# Mutating an antibody Fv against a DUF721 domain-containing protein

The target was a DUF721 domain-containing protein from Acidobacteriota, or possibly one domain of it: MPAALMELLRTTPLSVGKVGFAWRAVVGPAIERATSVKLEGDMLIVETTSPQWANEIRRSSATILMRLESFLGKDVVKSITVRRHHR

The starting antibody Fv was: VH: EVQLVESGGGVVQPGGSLRLSCAASGFTFSSSVMHWVRQAPGKGLEWVSVIHYPLGVTYYADSVKGRFSISRDDSKNSLYLQMNSLRTEDTALYYCAKATKYPDDDDDYYVYPIDVWGQGTTVTVSS VL: QSVLTQPPSASGTPGQRVTISCSGSSSIFARLDVNWYQQLPGTAPKLLIYSNNKRPSGVPDRFSGSKSGTSASLAISGLQSEDEADYYCAASELFFEWVFGGGTKLTVL

Folding the sequences together gives this model.
Amino acid sequence: MPAALMELLRTTPLSVGKVGFAWRAVVGPAIERATSVKLEGDMLIVETTSPQWANEIRRSSATILMRLESFLGKDVVKSITVRRHHR
Amino acid sequence: EVQLVESGGGVVQPGGSLRLSCAASGFTFSSSVMHWVRQAPGKGLEWVSVIHYPLGVTYYADSVKGRFSISRDDSKNSLYLQMNSLRTEDTALYYCAKATKYPDDDDDYYVYPIDVWGQGTTVTVSS
Amino acid sequence: QSVLTQPPSASGTPGQRVTISCSGSSSIFARLDVNWYQQLPGTAPKLLIYSNNKRPSGVPDRFSGSKSGTSASLAISGLQSEDEADYYCAASELFFEWVFGGGTKLTVL
């Protein structure tokens, strides 16, 4: 991620779009397209229909949180919860 | 018994291309996470690439990004590595490898270490 | 970028306990799980330890792993001549993108 883009993201007010952009930047476009995210308080809620990717997002949550901090700043996202998408 | 058999190695000049194949048997290939790992002569292991079964997501080591392409053909139980713009530092024994699902501390929690390896196929890049 | 550092060599005599260390250059390493691999001369690597301290079926219990903060350790008790091999630690920061340590050559004297 170019330093100039990261600087712009850090100074932009928190928004649904900013959270979504940070998610895609961290996990990549394929995983981003297969998931949905929203921030409730300081908890990032991730929904997916893939049990395999739900498992991997849970296992990688420490790394994901660390990398999200680079885009969103400290104390914005403190936890990740992965929910199954019901049918 | 899980078996992985690599082929397609050989001698090529710098800048050349080569395609490696890995024939898999003894497991459900279409629901597997597959890797390439290489080992230069007398050196350590270097992870090269992975392909995931859901979504077909791929990742590459920085040393090969933009030059190598991992792919799979589930109907043939085969994994491939297309290697382009080869360099002398790509000279190595290339292993095909399979991740295996293992339980972790939580019953709903699994890990996928690289577990089963083939015997490797040798790639030599020299003038 | 994560780099996993191992001593290049280790040695012991039969019956002794030997440890091989692994440390990561990245701050996230403290929160990552570490795997260990054994590579006997002329063979493919074999998984010895996963998730820091768990043994796959068929791995003798004289092999054990531990992790504390920024350092992981493989211990081999009751050292045997057939344990002479190269040993690699491995970790993944994200989604199966693995990094291997440089390896430790274990000599049994």
């Amino acid at each position: 991620m170019p330093a100039a883009l990261m600087e712009l993201l850090r100074t932009t007010p928190l928004s649904v779009g900013k959270v979504g952009f940070a998610w895609r930047a961290v996990v990549g476009p394929a995983i981003e397209r297969a998931t949905s995210v929203k921030l409730e308080g300081d908890m990032l809620i991730v929904e997916t229909t893939s049990p395999q990717w739900a498992n991997e997002i849970r296992r990688s949550s420490a790394t994901i949180l660390m990398r999200l901090e680079s885009f969103l700043g400290k104390d914005v996202v403190k936890s990740i919860t992965v929910r199954r998408h019901h049918r | 018994e899980v078996q992985l058999v690599e082929s397609g190695g050989g001698v090529v000049q710098p800048g050349g291309s080569l395609r490696l194949s890995c024939a898999a048997s003894g497991f459900t290939f279409s629901s597997s996470v597959m890797h390439w790992v290489r080992q230069a002569p007398g050196k350590g292991l270097e992870w090269v690439s992975v392909i995931h079964y859901p979504l077909g997501v791929t990742y590459y080591a920085d040393s090969v990004k933009g030059r190598f392409s991992i792919s799979r053909d589930d109907s043939k139980n085969s994994l491939y590595l297309q290697m382009n713009s080869l360099r002398t530092e790509d000279t190595a024994l290339y292993y095909c490898a399979k991740a295996t699902k293992y339980p972790d501390d939580d019953d709903d929690y699994y890990v996928y270490p690289i577990d089963v390896w083939g015997q490797g196929t040798t790639v030599t890049v020299s003038s | 970028q994560s780099v996993l550092t191992q001593p290049p060599s280790a040695s012991g005599t039969p019956g002794q306990r030997v440890t091989i260390s692994c440390s990561g250059s990245s701050s996230i390493f403290a929160r990552l799980d570490v795997n260990w691999y054994q590579q006997l001369p002329g063979t493919a690597p074999k998984l010895l330890i996963y998730s820091n301290n768990k043994r796959p079926s068929g791995v003798p219990d004289r092999f054990s792993g531990s992790k504390s903060g920024t350092s992981a350790s493989l211990a081999i008790s009751g050292l045997q001549s057939e344990d002479e091999a190269d040993y690699y630690c491995a970790a993944s920061e994200l989604f199966f993108e693995w990094v291997f340590g440089g390896g430790t050559k274990l000599t049994v004297l």

The site was mostly helical. It included the target's hydrophobic V26, V27, I31, W53, I57 and I64, the charged E56, R58, R59 and R67, and a loop carrying S50. Numbering is sequential along each chain, and binder residues are marked VH or VL.

All structures and outcomes here were computed rather than measured. Each variant was compared with the parent, meaning the best design up to that point.

## The CDR3 loops and CDR-H2

The first variant changed S to Y at VL position 92, where serine had no stable contact with the target. Predicted affinity stayed about level. The tyrosine lay against target E56 and hydrogen-bonded to it, while VL I28 lost contact with target T63, so gain and loss may have canceled.

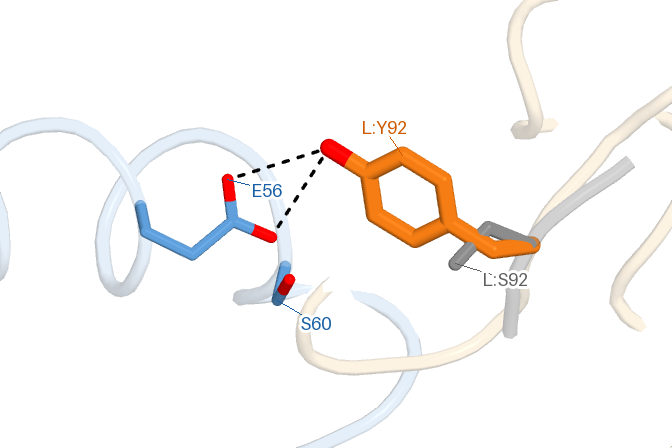
S to Y at VL 92 near target E56 and S60, with the old side chain gray, the new one orange and target residues blue. Throughout, dashed lines are the polar contacts of just the one model drawn; some don't hold up in repeat predictions, and the text doesn't count them.

Next came Y to W at VH position 110, whose tyrosine made a backbone hydrogen bond to target N55. Predicted affinity rose, and this variant became the parent. The bond persisted, and VL F96 gained contact with target W53. The larger ring may have helped indirectly, by settling neighboring loops.

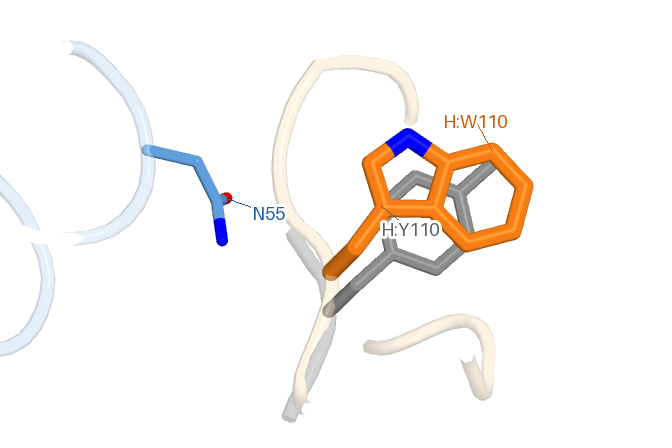
Y to W at VH 110 beside target N55.

One variant paired W to Y at VH position 110, the residue bonded to target N55, with F to L at VL position 95. That phenylalanine packed among target V27, I31, W53, E56, I57, S60 and I64, and its backbone bonded to S60. Predicted affinity fell sharply, and no reliable complex emerged. Undoing the earlier gain and shrinking a central side chain could both have contributed.

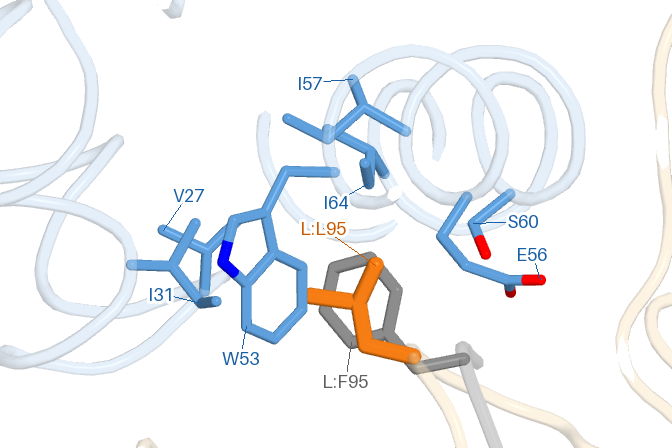
F to L at VL 95 among target V27, I31, W53, E56, I57, S60 and I64.

P to E at VH position 54 replaced a proline that touched target Q52 and W53 and made a backbone hydrogen bond to the latter. The mutation was predicted to be tolerated, without benefit, and the parent stood. Glutamate still touched W53 and bonded to target S50 instead, apparently an even trade.

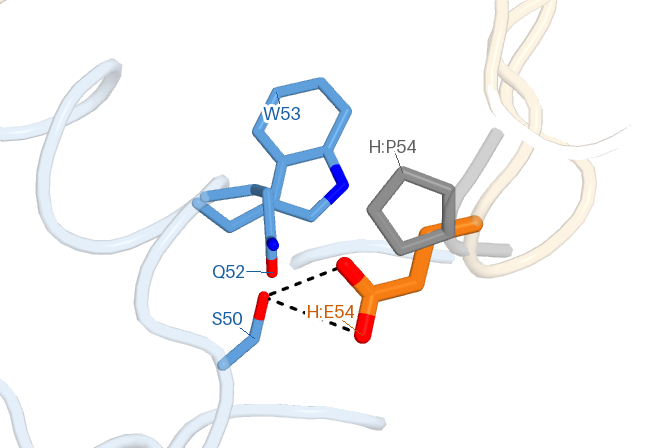
P to E at VH 54 near target S50, Q52 and W53.

F to L at VL position 95 was then made alone, removing the ring from its pocket around target V27, W53 and I57. It was predicted to be severely damaging, and the binder could not be placed with confidence. Leucine is hydrophobic but smaller and branched, which suggests that the pocket needed the ring's size and flat shape.

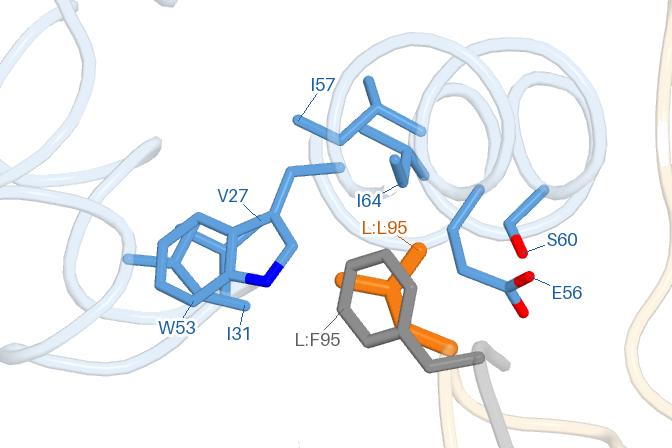
F to L at VL 95, with target V27, I31, W53, E56, I57, S60 and I64.

## Around target W53

Two mutations came together: L to W at VH position 55, which packed against target A34 and W53, and E to Q at VL position 97, which had no lasting target contact. The pair was computed to be favorable and entered the parent.

The tryptophan kept both contacts and reached target S50. VH V57 gained target A30 and I31, and VH Y59 bonded to the backbone of target V27, although VL F95 lost its I31 contact and S60 bond. Broader packing is a plausible explanation. VL Q97 still made no stable contact, but removing a charge can act at a distance, so neither mutation could take sole credit.

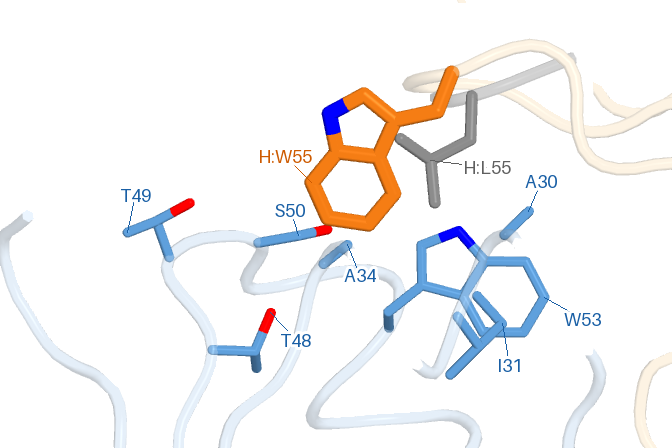
L to W at VH 55 near target A30, I31, A34, S50 and W53.

W to H at VH position 55 altered the residue now covering target A34, S50 and W53. Predicted affinity fell. Histidine only grazed A34 and W53, and the VH Y59 bond and some hydrophobic contacts nearby disappeared. New contacts with target Q52 did not compensate, probably because the smaller, more polar ring covered this patch poorly.

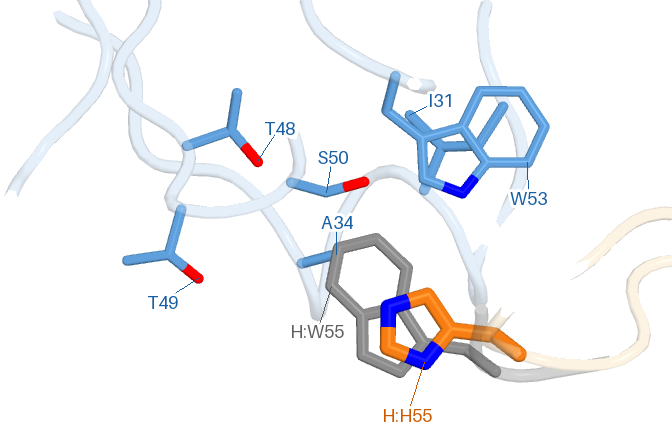
W to H at VH 55 near target I31, A34, S50 and W53.

With H to M at VH position 52, where histidine rested on target W53, predicted affinity hardly moved, and the parent was kept. Methionine held that contact, while VH P54 gained target S50 and VH Y112 gained target Q52. A flexible side chain could apparently stand in for the ring.

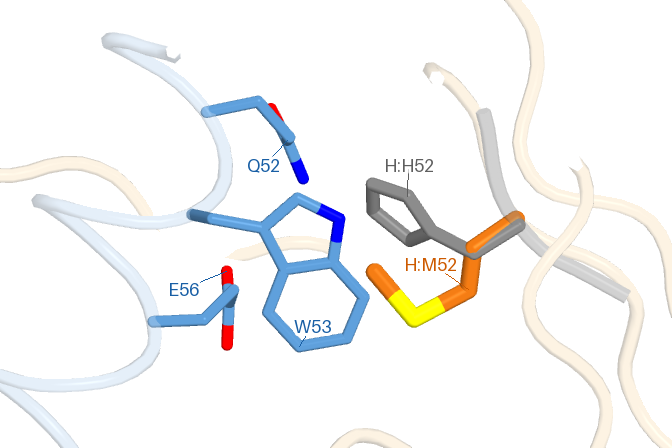
H to M at VH 52 near target Q52, W53 and E56.

F to D at VL position 95 replaced the ring contacting target V27, W53, E56, I57, S60 and I64. This was computed to be strongly unfavorable and gave no dependable model of the complex. Aspartate would leave space unfilled and bury a negative charge near E56.

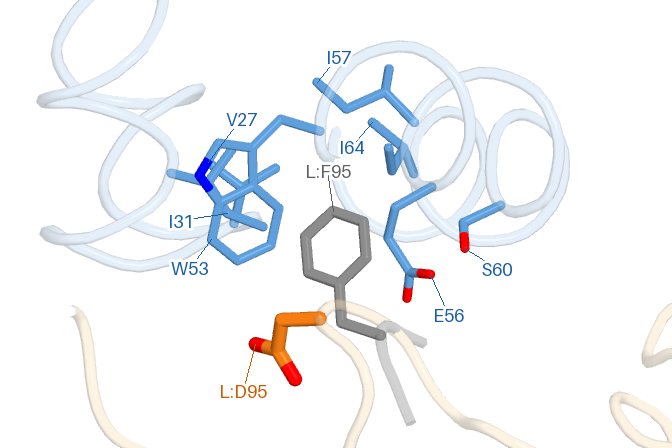
F to D at VL 95 among target V27, I31, W53, E56, I57, S60 and I64.

H to L at VH position 52 offered another substitute for the histidine on target W53. The change was predicted to be damaging. Leucine touched W53 too, but the bond from VH Y59 to target V27 was lost. Since methionine had been tolerated, the branched shape was a likelier cause than hydrophobicity.

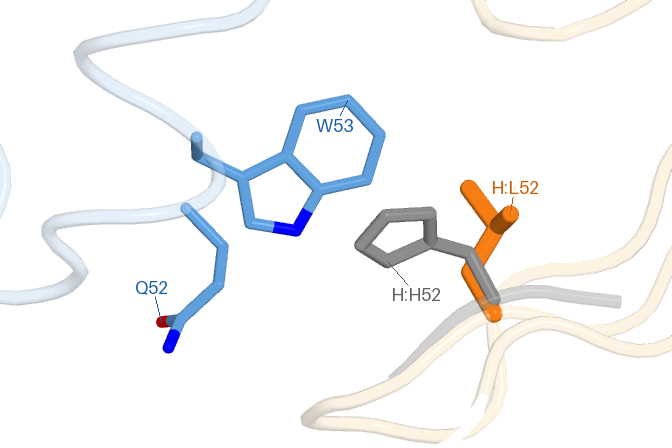
H to L at VH 52 beside target Q52 and W53.

## CDR-L3 and the target's arginines

F to L at VL position 95 was repeated in the current parent, where the ring lay among target V27, W53, E56, I57, S60 and I64. Predicted affinity dropped steeply. This time a complex was modelled, with leucine keeping all those neighbors except I64 and making a backbone bond to S60. Touching much the same residues apparently did not amount to filling the pocket.

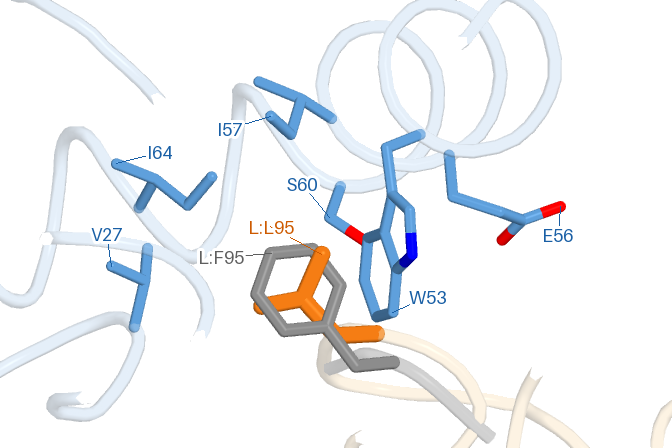
F to L at VL 95 among target V27, W53, E56, I57, S60 and I64.

E to S at VL position 93 replaced a glutamate that formed a salt bridge with target R67 and a backbone hydrogen bond with target T63. The result was computed to be highly unfavorable. Serine kept the backbone bond but lost the bridge, and packing against target A30, T63 and I64 lapsed elsewhere. The charge pair probably helped hold the loop in place.

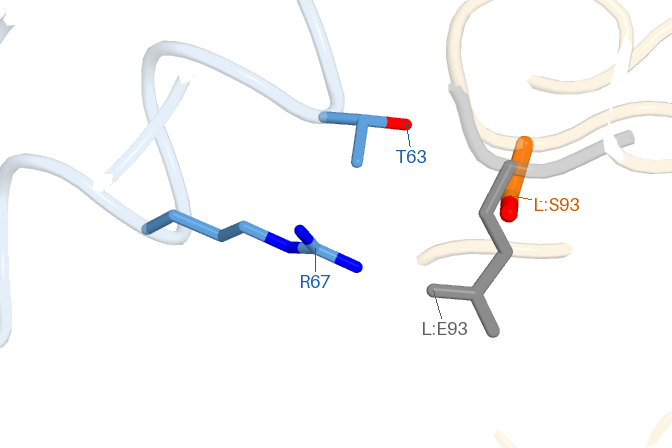
E to S at VL 93 near target T63 and R67.

Another variant combined D to M at VH position 108, which just brushed target N55 and R58, with F to L at VL position 95, in the pocket beside target W53. Predicted affinity fell a long way. Methionine found no stable contact, leucine again missed target I64, the binder shifted, and the salt bridge to target R67 broke. The leucine alone had caused a large fall, so the methionine's effect remained unclear.

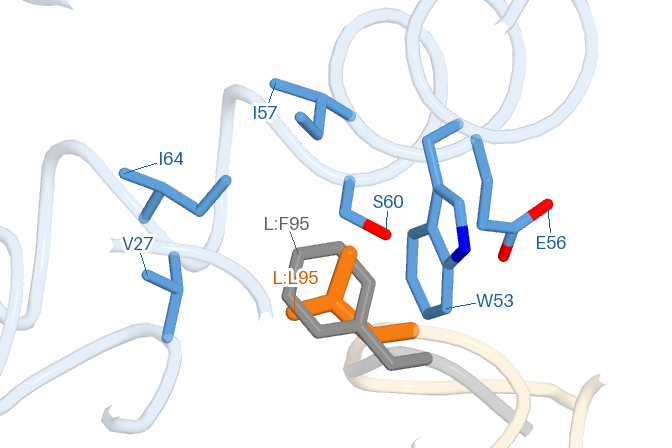
F to L at VL 95, with target V27, W53, E56, I57, S60 and I64.

V to D at VH position 111 changed a residue packed against target R59. It was predicted to be tolerated, with no gain, and was not kept. Aspartate made only glancing contact with the arginine, a reminder that nearby opposite charges need suitable geometry to form a salt bridge.

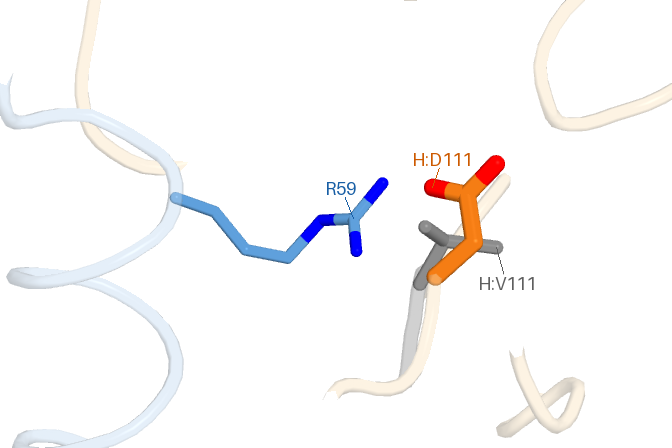
V to D at VH 111 beside target R59.

D to L at VL position 33 replaced an aspartate that had bridged to target R59 in the starting design but scarcely reached it in this parent. Predicted affinity was essentially unchanged, and the aspartate stayed. Leucine's contact was equally faint, suggesting that this charge pair contributed little.

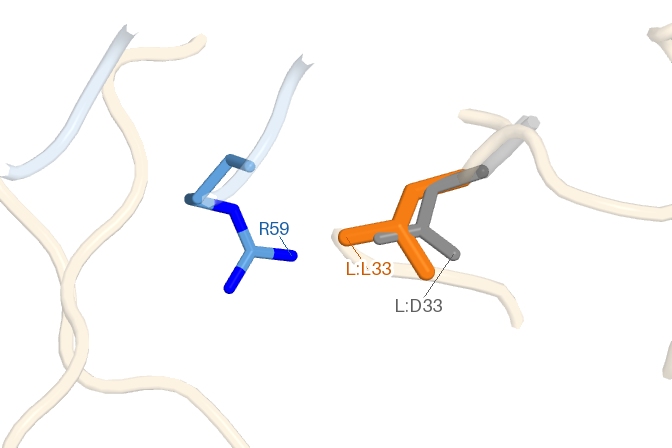
D to L at VL 33 beside target R59.

## The CDR-H2 and CDR-L3 flanks

Y to D at VH position 53, which packed against target Q52, was combined with L to N at VL position 94, which packed against target I64. The pair was predicted to be very damaging, leaving the binder's placement uncertain. Both mutations swapped packing surface for short polar groups, and their effects could not be separated.

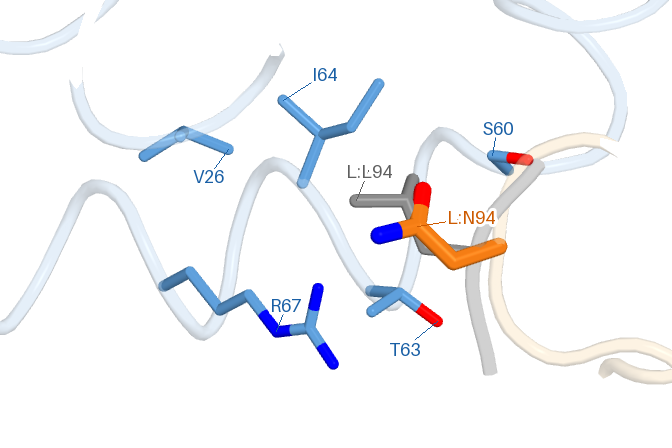
L to N at VL 94 near target V26, S60, T63, I64 and R67.

P to E at VH position 54 was revisited, with the proline now touching only target W53. It was predicted to be advantageous and joined the parent. Glutamate again bonded to target S50, and VH W55 gained target I31, while VL F95 lost target I64. The same mutation had been neutral before VH W55 and VL Q97 arrived. Proline may now have had less to lose, or its removal may have let the adjacent tryptophan settle.

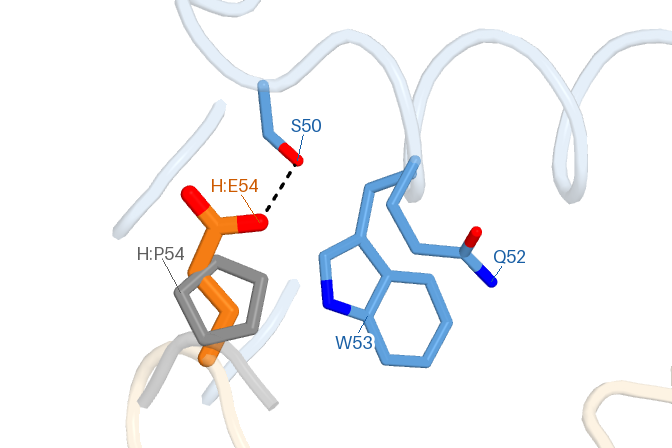
P to E at VH 54, with target S50, Q52 and W53.

S to Y at VL position 92, which lacked a stable contact, was paired with L to G at VL position 94, which packed against target V26 and I64. Predicted affinity fell. Tyrosine bonded to target E56 and touched R59, and VL F95 gained contacts, but glycine only skimmed the target and the R67 salt bridge disappeared. Lost leucine packing and a looser loop were plausible causes, since the tyrosine had been neutral in an earlier parent, but the glycine was never tested alone.

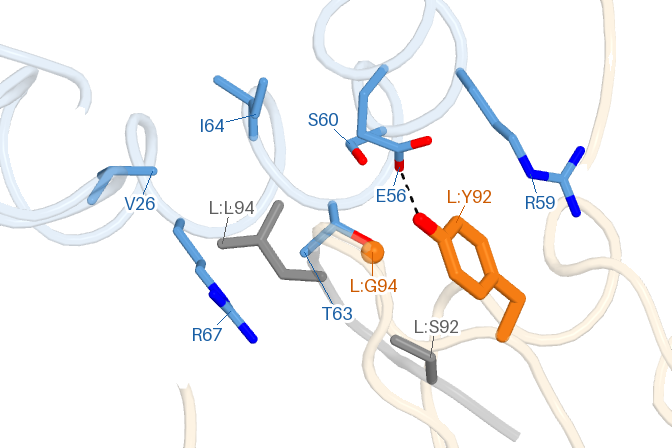
L to G at VL 94 and S to Y at VL 92 near target V26, E56, R59, S60, T63, I64 and R67.

## The interface as a whole

The best design carried P to E at VH 54, L to W at VH 55, Y to W at VH 110 and E to Q at VL 97. Its complex was modelled with confidence, and its predicted affinity was far above that of the start.

Its sequence was: VH: EVQLVESGGGVVQPGGSLRLSCAASGFTFSSSVMHWVRQAPGKGLEWVSVIHYEWGVTYYADSVKGRFSISRDDSKNSLYLQMNSLRTEDTALYYCAKATKYPDDDDDYWVYPIDVWGQGTTVTVSS VL: QSVLTQPPSASGTPGQRVTISCSGSSSIFARLDVNWYQQLPGTAPKLLIYSNNKRPSGVPDRFSGSKSGTSASLAISGLQSEDEADYYCAASELFFQWVFGGGTKLTVL

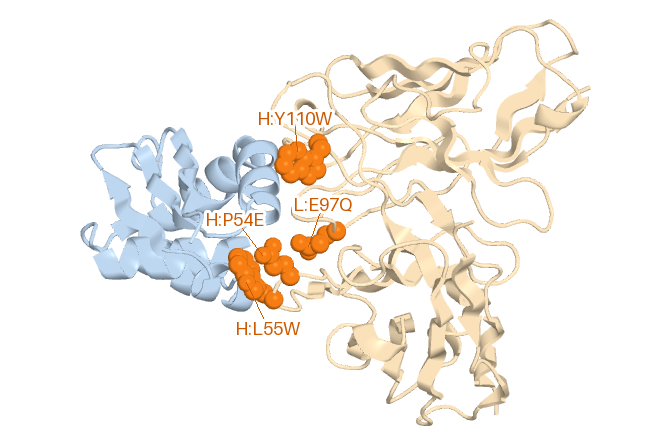
The whole final complex, with the target pale blue, the binder pale orange and side chains that differ from the start as orange spheres.

The predictions favored an interface built on phenylalanine at VL 95, filling the pocket by target V27, W53 and I57, and glutamate at VL 93, paired with target R67. They also favored tryptophan at VH 55 over target I31, A34 and W53, glutamate at VH 54 bonding to target S50 in that setting, and tryptophan at VH 110 beside target N55. Histidine or methionine suited VH 52, while VH 111 and VL 33, near target R59, accepted the substitutions tried.

They disfavored smaller or charged residues at VL 95, loss of the charge at VL 93, histidine at VH 55 and leucine at VH 52. Less certainly, because the evidence came from paired mutations, they favored keeping a hydrophobic leucine at VL 94 and the tyrosine at VH 53.